Student: The target is the UPF0102 protein DHU65_04185 from Bacillota: MNGKEADVQKKITGRAGEKAVADYIKSRKMNVLEKNYVTPFGEIDIIAEDDDYIVFIEVKTRSGDRYGAPSEAVDKTKRKHIVDSAKYYLKVTNSTESFTRFDVAEVFSDNGSYAVNYIEDAFYL

The starting binder is a nanobody, numbered sequentially along its chain: EVQLVESGGGLVQTGDSLRLSCAASGSDLEPAASAWFRQAPGKQRELVARVYKDGSTDYADFAKVRFTISRDTAKQTVYLQMSSLRPEDTAVYYCAVVIDFANYWGQGTQVTVSS

A model of the two together, with the target as the first chain:
């Protein structure tokens, strides 16, 4: 796949990946509150809630032609940006008393379909 | 550094009562919320009850009639009074608090309810 085709595939996969995760979230009886929430500190891919938590979700999508991509924890710098963005969201929405959770959703493209590997409590404040 | 220690769990029979305690130490800040969660084997951790700084409370549907959350601010302790216990209440019970946006969790106390 040349660089131009890879760039297009990555963009398509990214958007489809986030939709796949949003569908997964709804199937788990959680409510999606925000998608692609932008703050001065960064962006949160998905914010959701259930009866117990406000859940901040980082979506990691995989290109369909990349095998063995590192199984990566969210790096320390990215975690800080997500955490700071989550605090911003909680303050702006007056939700500072809410229990929170930070999850990671890994999305794989598999023969034209998408699979979600969902990791609860991947990191914390 | 905030530390939470749960106590009061154990093995009991259907219909029994238990009082769980959660002692907090290591922070000058009052929690914005304090709660009990539980996790049964093979299930997700779920809220049982919580109490907010203003004294208002929330309960899960299964707990609303049978369980009561309370706190003693002077002792920095949160309680869960459980009555009419059933086998399905068997779980590890976790105390949790929200302080300055951060969640703090205890190590959990096992409650086992036999038939």
């Amino acid at each position: 796949m040349n660089g131009k085709e890879a760039d297009v595939q990555k963009k398509i996969t990214g958007r489809a990946g986030e939709k796949a995760v949003a569908d997964y979230i709804k199937s788990r009886k959680m409510n999606v509150l925000e998608k692609n929430y932008v703050t001065p500190f960064g962006e949160i891919d998905i914010i959701a809630e259930d009866d117990d938590y406000i859940v901040f979700i980082e979506v990691k999508t995989r290109s369909g032609d990349r095998y063995g991509a590192p199984s990566e924890a969210v790096d320390k710098t990215k975690r800080k940006h997500i955490v700071d963005s989550a605090k911003y969201y909680l303050k702006v929405t007056n939700s500072t008393e809410s229990f929170t959770r930070f999850d990671v959703a890994e999305v794989f493209s598999d023969n034209g379909s998408y699979a979600v590997n969902y990791i609860e409590d991947a990191f914390y404040l | 550094e905030v530390q939470l220690v749960e106590s009061g769990g154990g093995l009991v029979q259907t219909g029994d009562s238990l009082r769980l305690s959660c002692a907090a130490s290591g922070s000058d800040l009052e929690p914005a919320a304090s709660a009990w969660f539980r996790q049964a084997p093979g299930k997700q951790r779920e809220l049982v009850a919580r109490v907010y700084k203003d004294g208002s409370t929330d309960y899960a549907d299964f707990a609303k009639v049978r369980f009561t959350i309370s706190r003693d601010t002077a002792k920095q302790t949160v309680y869960l009074q459980m009555s009419s216990l059933r086998p399905e209440d068997t779980a590890v019970y976790y105390c949790a608090v929200v302080i300055d946006f951060a969640n703090y969790w205890g190590q959990g106390t096992q409650v086992t309810v036999s038939s």

How does it sit?

Tutor: The structures and the changes in binding all come from computation, not measurement. The binder's Ala35, Phe37, Ala96, Val98 and Asn103 gather around target Phe99, while Ala32, Ala33 and Tyr52 meet target Glu97. Phe101 in CDR3 lies against a target helix and the loop after it. The framework also takes part, reaching target Asp52, Tyr53 and Glu120.

Student: Ala33 in CDR1 rests against target Glu97. What does Ala33Asp do?

Tutor: Predicted binding is greatly reduced, and the variant has no reliable pose. A carboxylate beside the target's glutamate would plausibly be repelled, and it also needs more room than a methyl group.

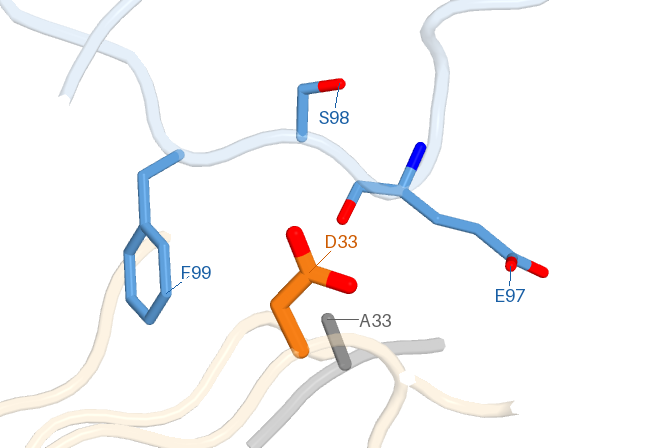
Ala33Asp near target Glu97, Ser98 and Phe99, with the old side chain gray, the new one orange and the target's residues blue. Throughout, dashed lines are the polar contacts of just the one model drawn; a bond that most other predictions lack is treated as absent in the text.

Student: In CDR3, Val98 and Asn103 both touch target Phe99, and Asn103 hydrogen-bonds to the backbone of target Thr100. What about Val98Glu with Asn103Ser?

Tutor: The modelled interaction gets much weaker, with no dependable placement. Burying a charge against an aromatic ring could be costly, though the two mutations cannot be separated.

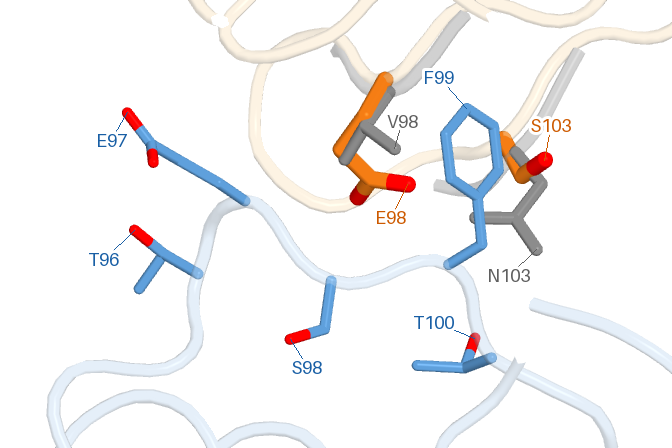
Val98Glu and Asn103Ser, laid onto the earlier pose, beside target residues Thr96 to Thr100.

Student: Ser34 in CDR1 only grazes target Phe99, while Ala35 sits against it. How do Ser34Tyr and Ala35Ile fare together?

Tutor: They are predicted to be very damaging, and the binder's position becomes uncertain. Both add bulk, so either may crowd the space that receives the target's ring.

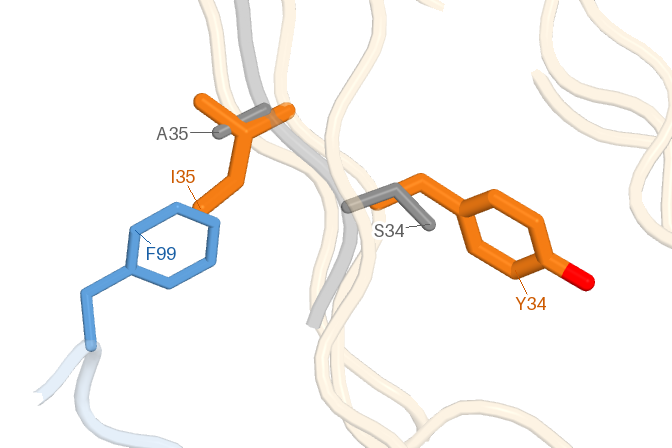
Ala35Ile and Ser34Tyr beside target Phe99.

Student: Back at Ala33, next to target Glu97, what happens with Ala33Trp?

Tutor: It underperforms badly in silico, without a convincing pose. Tryptophan is uncharged, so repulsion cannot explain this result. A shortage of room would fit both substitutions.

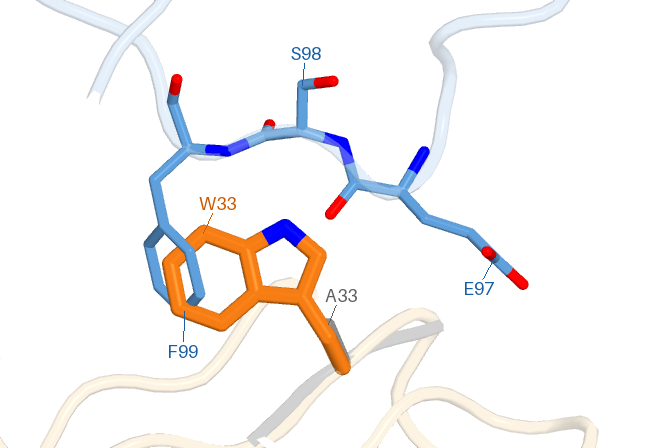
Ala33Trp, laid onto the earlier pose, near target Glu97, Ser98 and Phe99.

Student: And Ala33Tyr, at that same contact with target Glu97?

Tutor: Predicted binding again falls sharply, and no trustworthy arrangement emerges. With an acid and two aromatics faring alike, I infer that this position needs to stay small.

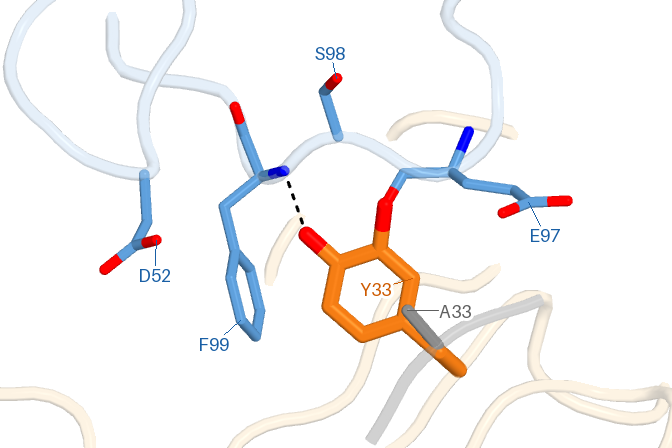
Ala33Tyr with target Asp52, Glu97, Ser98 and Phe99.

Student: Arg50 in CDR2 hydrogen-bonds to the backbone of target Asp51, and Asn103 to that of target Thr100. What comes of Arg50Pro plus Asn103Leu?

Tutor: The modelled interaction is far weaker and the pose unresolved. Neither new side chain can form hydrogen bonds, and proline may also distort the binder's strand. Either mutation could be responsible.

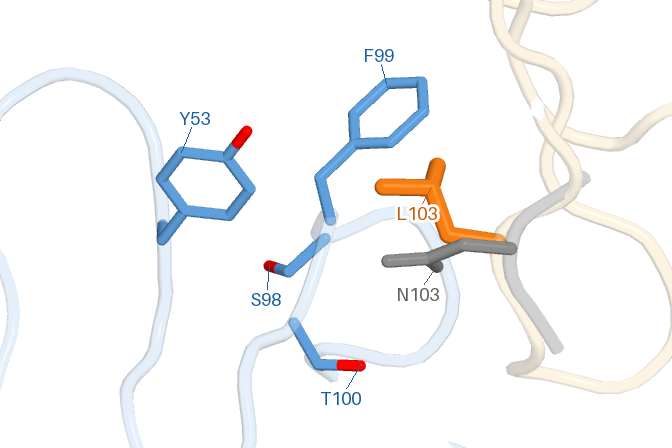
Asn103Leu, laid onto the earlier pose, near target Tyr53, Ser98, Phe99 and Thr100.

Student: What about Asn103Thr alone? The asparagine has that backbone bond to target Thr100 and leans on target Phe99.

Tutor: Predicted binding is improved, and this variant becomes the current lead. Thr103 keeps the backbone bond and adds one to the side chain of target Thr100, although it no longer packs against Phe99. Binder Trp105 gains target Tyr124, while Phe101 trades target Lys87 for Ser95. Threonine probably suits this spot because its hydroxyl reaches the target strand and its branched shape favors an extended backbone.

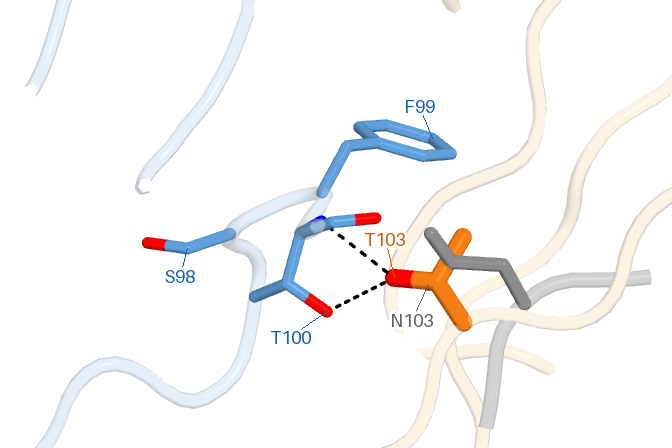
Asn103Thr beside target Ser98, Phe99 and Thr100.

Student: Binder Phe101 now touches target Leu90, Lys91, Ser95 and Thr96, while Asp54 in CDR2 has no lasting contact. What do Asp54Ser and Phe101Tyr do?

Tutor: The pair is predicted to be advantageous, and both join Thr103 in the current lead. Tyr101 holds the same neighbors and also reaches target Lys87. A ring with a polar tip may suit lysines, which have greasy stems and charged ends. Ser54 makes no steady contact, but removing a negative charge could matter too, so neither mutation gets sole credit.

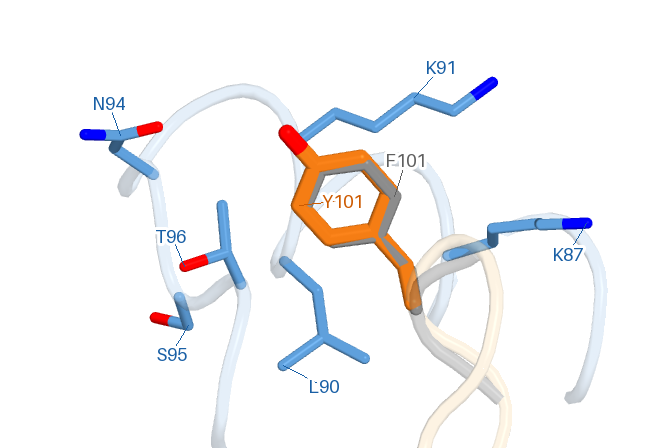
Phe101Tyr among target Lys87, Leu90, Lys91, Asn94, Ser95 and Thr96.

Student: In this lead, Val98 contacts target Glu97 and Phe99, and Ser34 skims Phe99. How about Ser34Tyr with Val98Leu?

Tutor: That variant underperforms the lead by a wide margin in silico. Leu98 adds target Ser98 to its neighbors and Tyr34 still hardly meets Phe99, while binder Ala32 loses target Glu97. The extra bulk may shift the fit, despite some new contacts elsewhere.

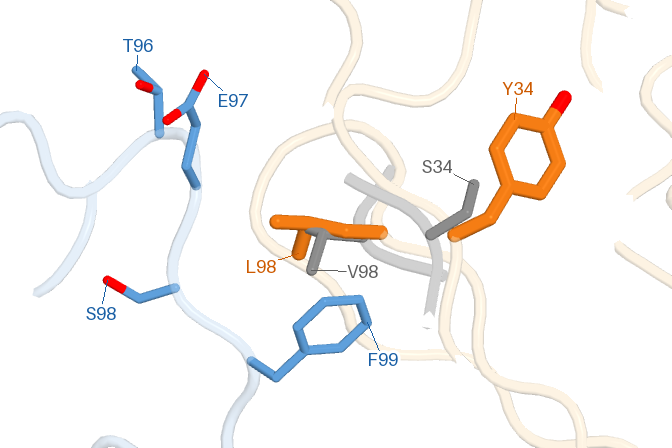
Val98Leu and Ser34Tyr near target Thr96, Glu97, Ser98 and Phe99.

Student: Take Val98Met with Thr103Ser. The valine lies against target Glu97 and Phe99, and the threonine bonds to target Thr100.

Tutor: Predicted binding drops steeply, leaving no credible pose. Methionine is longer and more flexible than valine, and serine lacks threonine's branch. Compact, branched side chains may matter here, but position 98 is never changed alone.

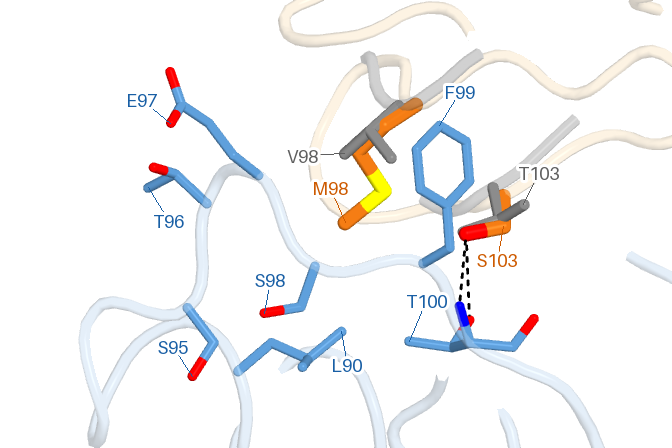
Val98Met and Thr103Ser with target Leu90 and residues Ser95 to Thr100.

Student: Asp58 in CDR2 has no persistent contact with the target. What does Asp58Asn do?

Tutor: Predicted binding is essentially unchanged, so the current lead stays. Asn58 also remains clear of the target, though binder Leu47 picks up target Asp52. The charge at position 58 seems to matter little.

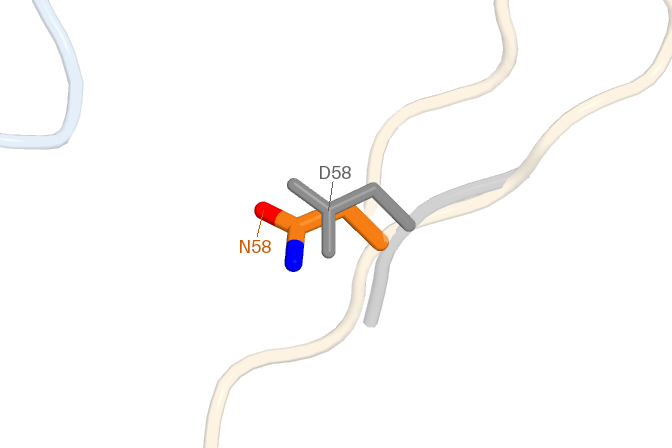
Asp58Asn, with no target residue close enough to be drawn.

Student: And Ser34Asp by itself, where serine just brushes target Phe99?

Tutor: The modelled interaction gets weaker. Asp34 is equally marginal to Phe99, but binder Arg45 loses a salt bridge with target Asp121. The effect may be indirect, since the local contacts do not explain it.

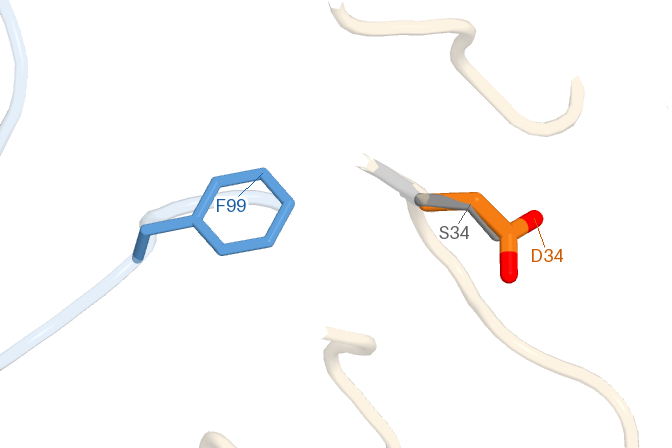
Ser34Asp beside target Phe99.

Student: Ala32 in CDR1 touches target Glu97, and Tyr101 spans target Lys87, Leu90, Lys91, Ser95 and Thr96. What follows from Ala32Leu and Tyr101Ala?

Tutor: Together they are predicted to be severely damaging. Leu32 adds target Thr96, but Ala101 retains only Leu90 and Thr96. The framework also loses hydrogen bonds to target Glu120 and Tyr124. Losing the ring is a likely cause, though leucine may contribute.

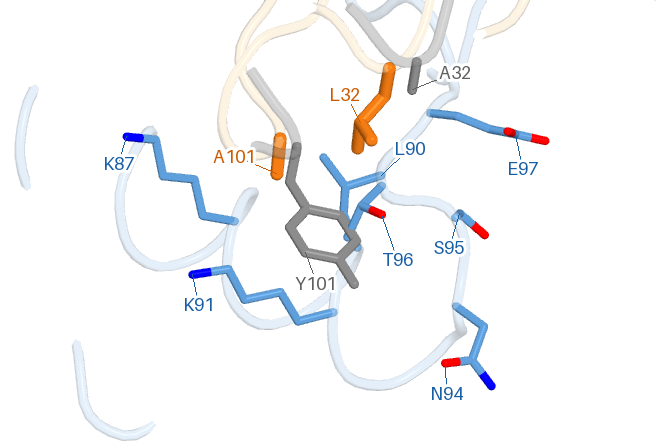
Tyr101Ala and Ala32Leu with target Lys87, Leu90, Lys91 and residues Asn94 to Glu97.

Student: In CDR3, Ala102 makes slight contact with target Leu125, and Thr103 bonds to the backbone and side chain of target Thr100. What about Ala102Gly with Thr103Asn?

Tutor: Predicted binding is much reduced. Gly102 has no stable contact. Asn103 bonds to the backbone of target Ser98 and Thr100 and touches Phe99, but the side-chain bond to Thr100 goes, as does binder Trp105's contact with target Tyr124. This undoes the earlier threonine mutation, and glycine may additionally loosen the loop.

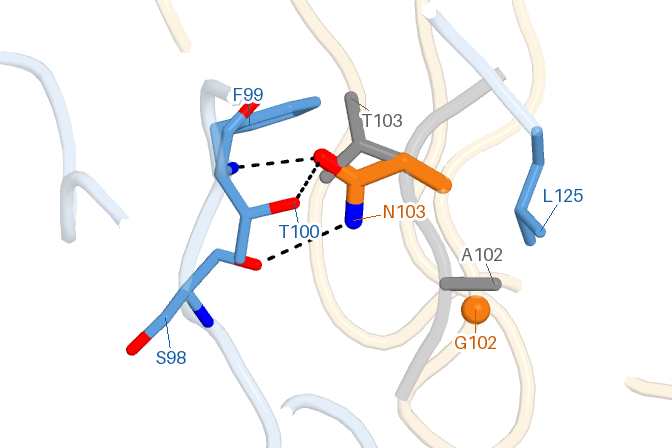
Thr103Asn and Ala102Gly near target Ser98, Phe99, Thr100 and Leu125.

Student: Tyr101 covers the patch around target Leu90 and Lys91, and its CDR3 neighbor Tyr104 lies on target Leu125. How do Tyr101Gly and Tyr104Trp compare?

Tutor: They underperform heavily in silico. Trp104 still meets Leu125, whereas Gly101 scarcely reaches target Leu90 and Thr96, and binder Arg45 loses its bond to target Tyr124. The uncovered patch seems the likelier cause, although tryptophan is not tested alone.

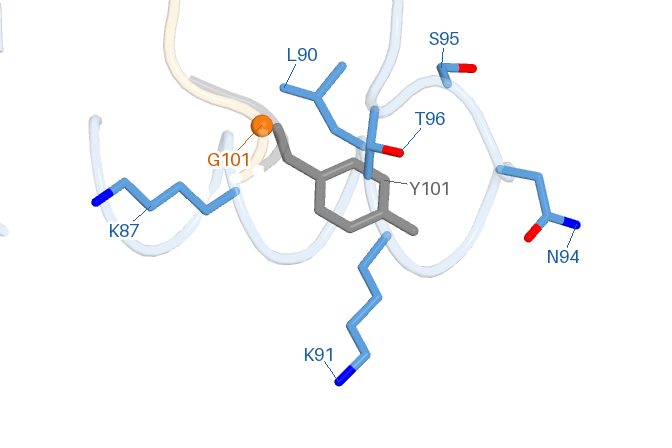
Tyr101Gly facing target Lys87, Leu90, Lys91, Asn94, Ser95 and Thr96.

Student: Suppose Ala32, against target Glu97, and Thr103, bonded to target Thr100, change together as Ala32Val and Thr103Ser.

Tutor: The modelled interaction becomes far weaker. Yet Val32 still touches Glu97, and Ser103 keeps the hydrogen bonds and even packs against Thr100, so the contacts offer no explanation. Threonine's methyl group may help shape the loop, or valine may fit poorly.

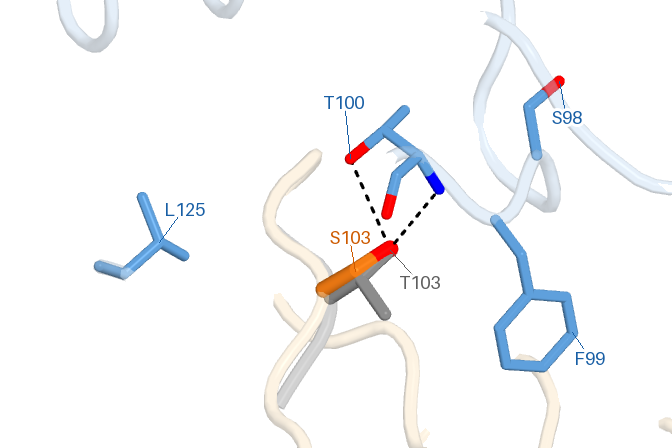
Thr103Ser beside target Ser98, Phe99, Thr100 and Leu125.

Student: What does Tyr101His do alone, given tyrosine's reach from target Lys87 to Thr96?

Tutor: It is predicted to be highly damaging. His101 keeps target Leu90, Lys91 and Thr96 but loses Lys87 and Ser95. This isolates position 101 and suggests that a smaller, more polar ring cannot cover the patch adequately.

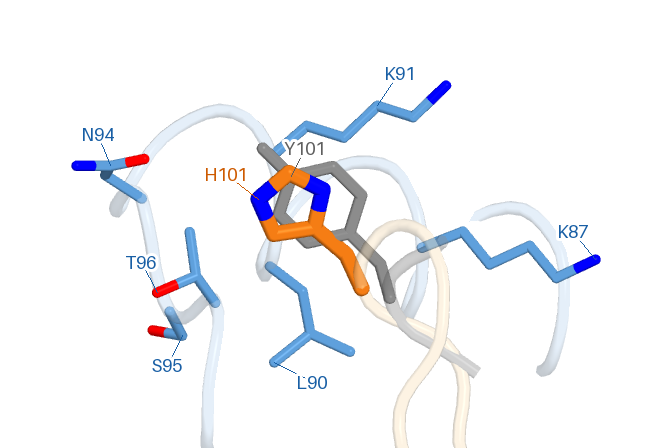
Tyr101His among target Lys87, Leu90, Lys91, Asn94, Ser95 and Thr96.

Student: And Ala32Thr, where the alanine sits against target Glu97?

Tutor: It is predicted to be tolerated, about level with the current lead, which stays. Thr32 keeps Glu97 and bonds to the backbone of target Thr96. Binder Arg45 gains a bond to target Tyr53, while Val98 loses Glu97. Gains and losses may cancel, so an extra hydrogen bond need not help.

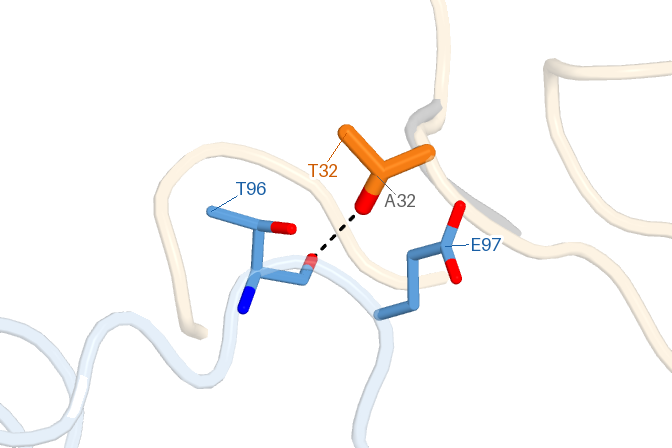
Ala32Thr beside target Thr96 and Glu97.

Student: Binder Tyr52 in CDR2 rests on target Glu97, and Tyr101 on the patch around target Leu90. What happens with Tyr52Trp and Tyr101Gln?

Tutor: Predicted binding is drastically reduced, and the binder finds no clear placement. Glutamine lacks the broad ring face, which fits the other results at position 101, but tryptophan might also crowd target Glu97.

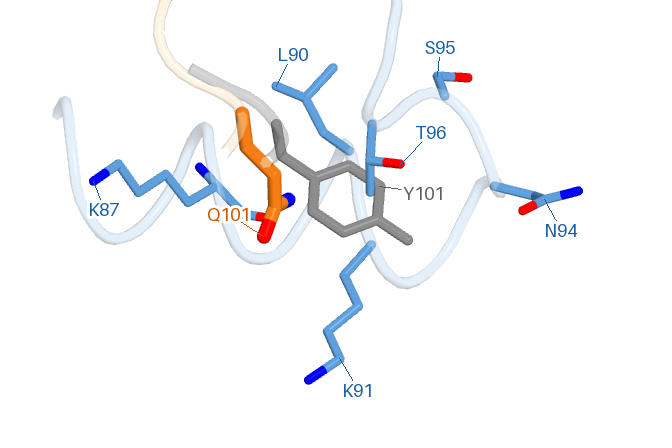
Tyr101Gln facing target Lys87, Leu90, Lys91, Asn94, Ser95 and Thr96.

Student: Which design comes out best overall?

Tutor: The one carrying Asp54Ser, Phe101Tyr and Asn103Thr. It far outperforms the start in silico, although its predicted interface is only moderately confident.

Its sequence is: EVQLVESGGGLVQTGDSLRLSCAASGSDLEPAASAWFRQAPGKQRELVARVYKSGSTDYADFAKVRFTISRDTAKQTVYLQMSSLRPEDTAVYYCAVVIDYATYWGQGTQVTVSS

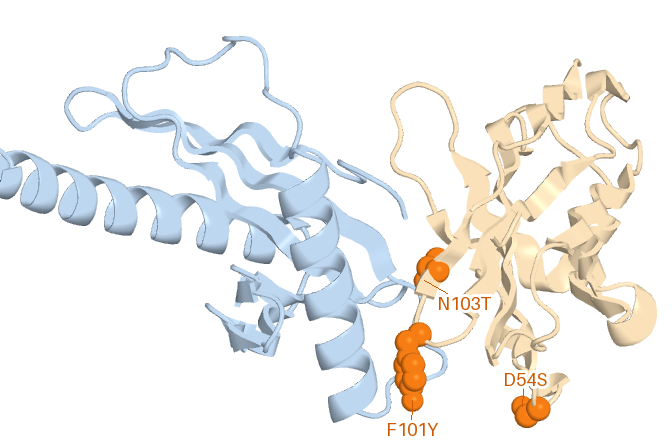
The whole final complex, with the target pale blue, the binder pale orange and the side chains that differ from the start as orange spheres.

Student: So what does this target want from a binder?

Tutor: The predictions favor a snug, largely hydrophobic pocket for target Phe99, lined by the binder's Ala33, Ala35, Phe37, Ala96 and Val98, with Arg50 alongside. They favor a large aromatic at binder position 101, tyrosine in the best design, across target Lys87, Leu90, Lys91, Ser95 and Thr96. At position 103 they favor threonine, hydrogen-bonded to target Thr100.

Around this core, binder Asp100 pairs with target Lys87, Arg45 with target Asp121, and Trp105 lies on target Tyr53 and Tyr124, though these binder positions are never varied. Asparagine at 58 and threonine at 32 appear neutral.

The predictions argue against bulk or an acid at binder position 33, an acid at 34, and a smaller side chain at 101. More tentatively, because the evidence comes from paired mutations, they discourage enlarging positions 34, 35 and 98 or putting serine at 103.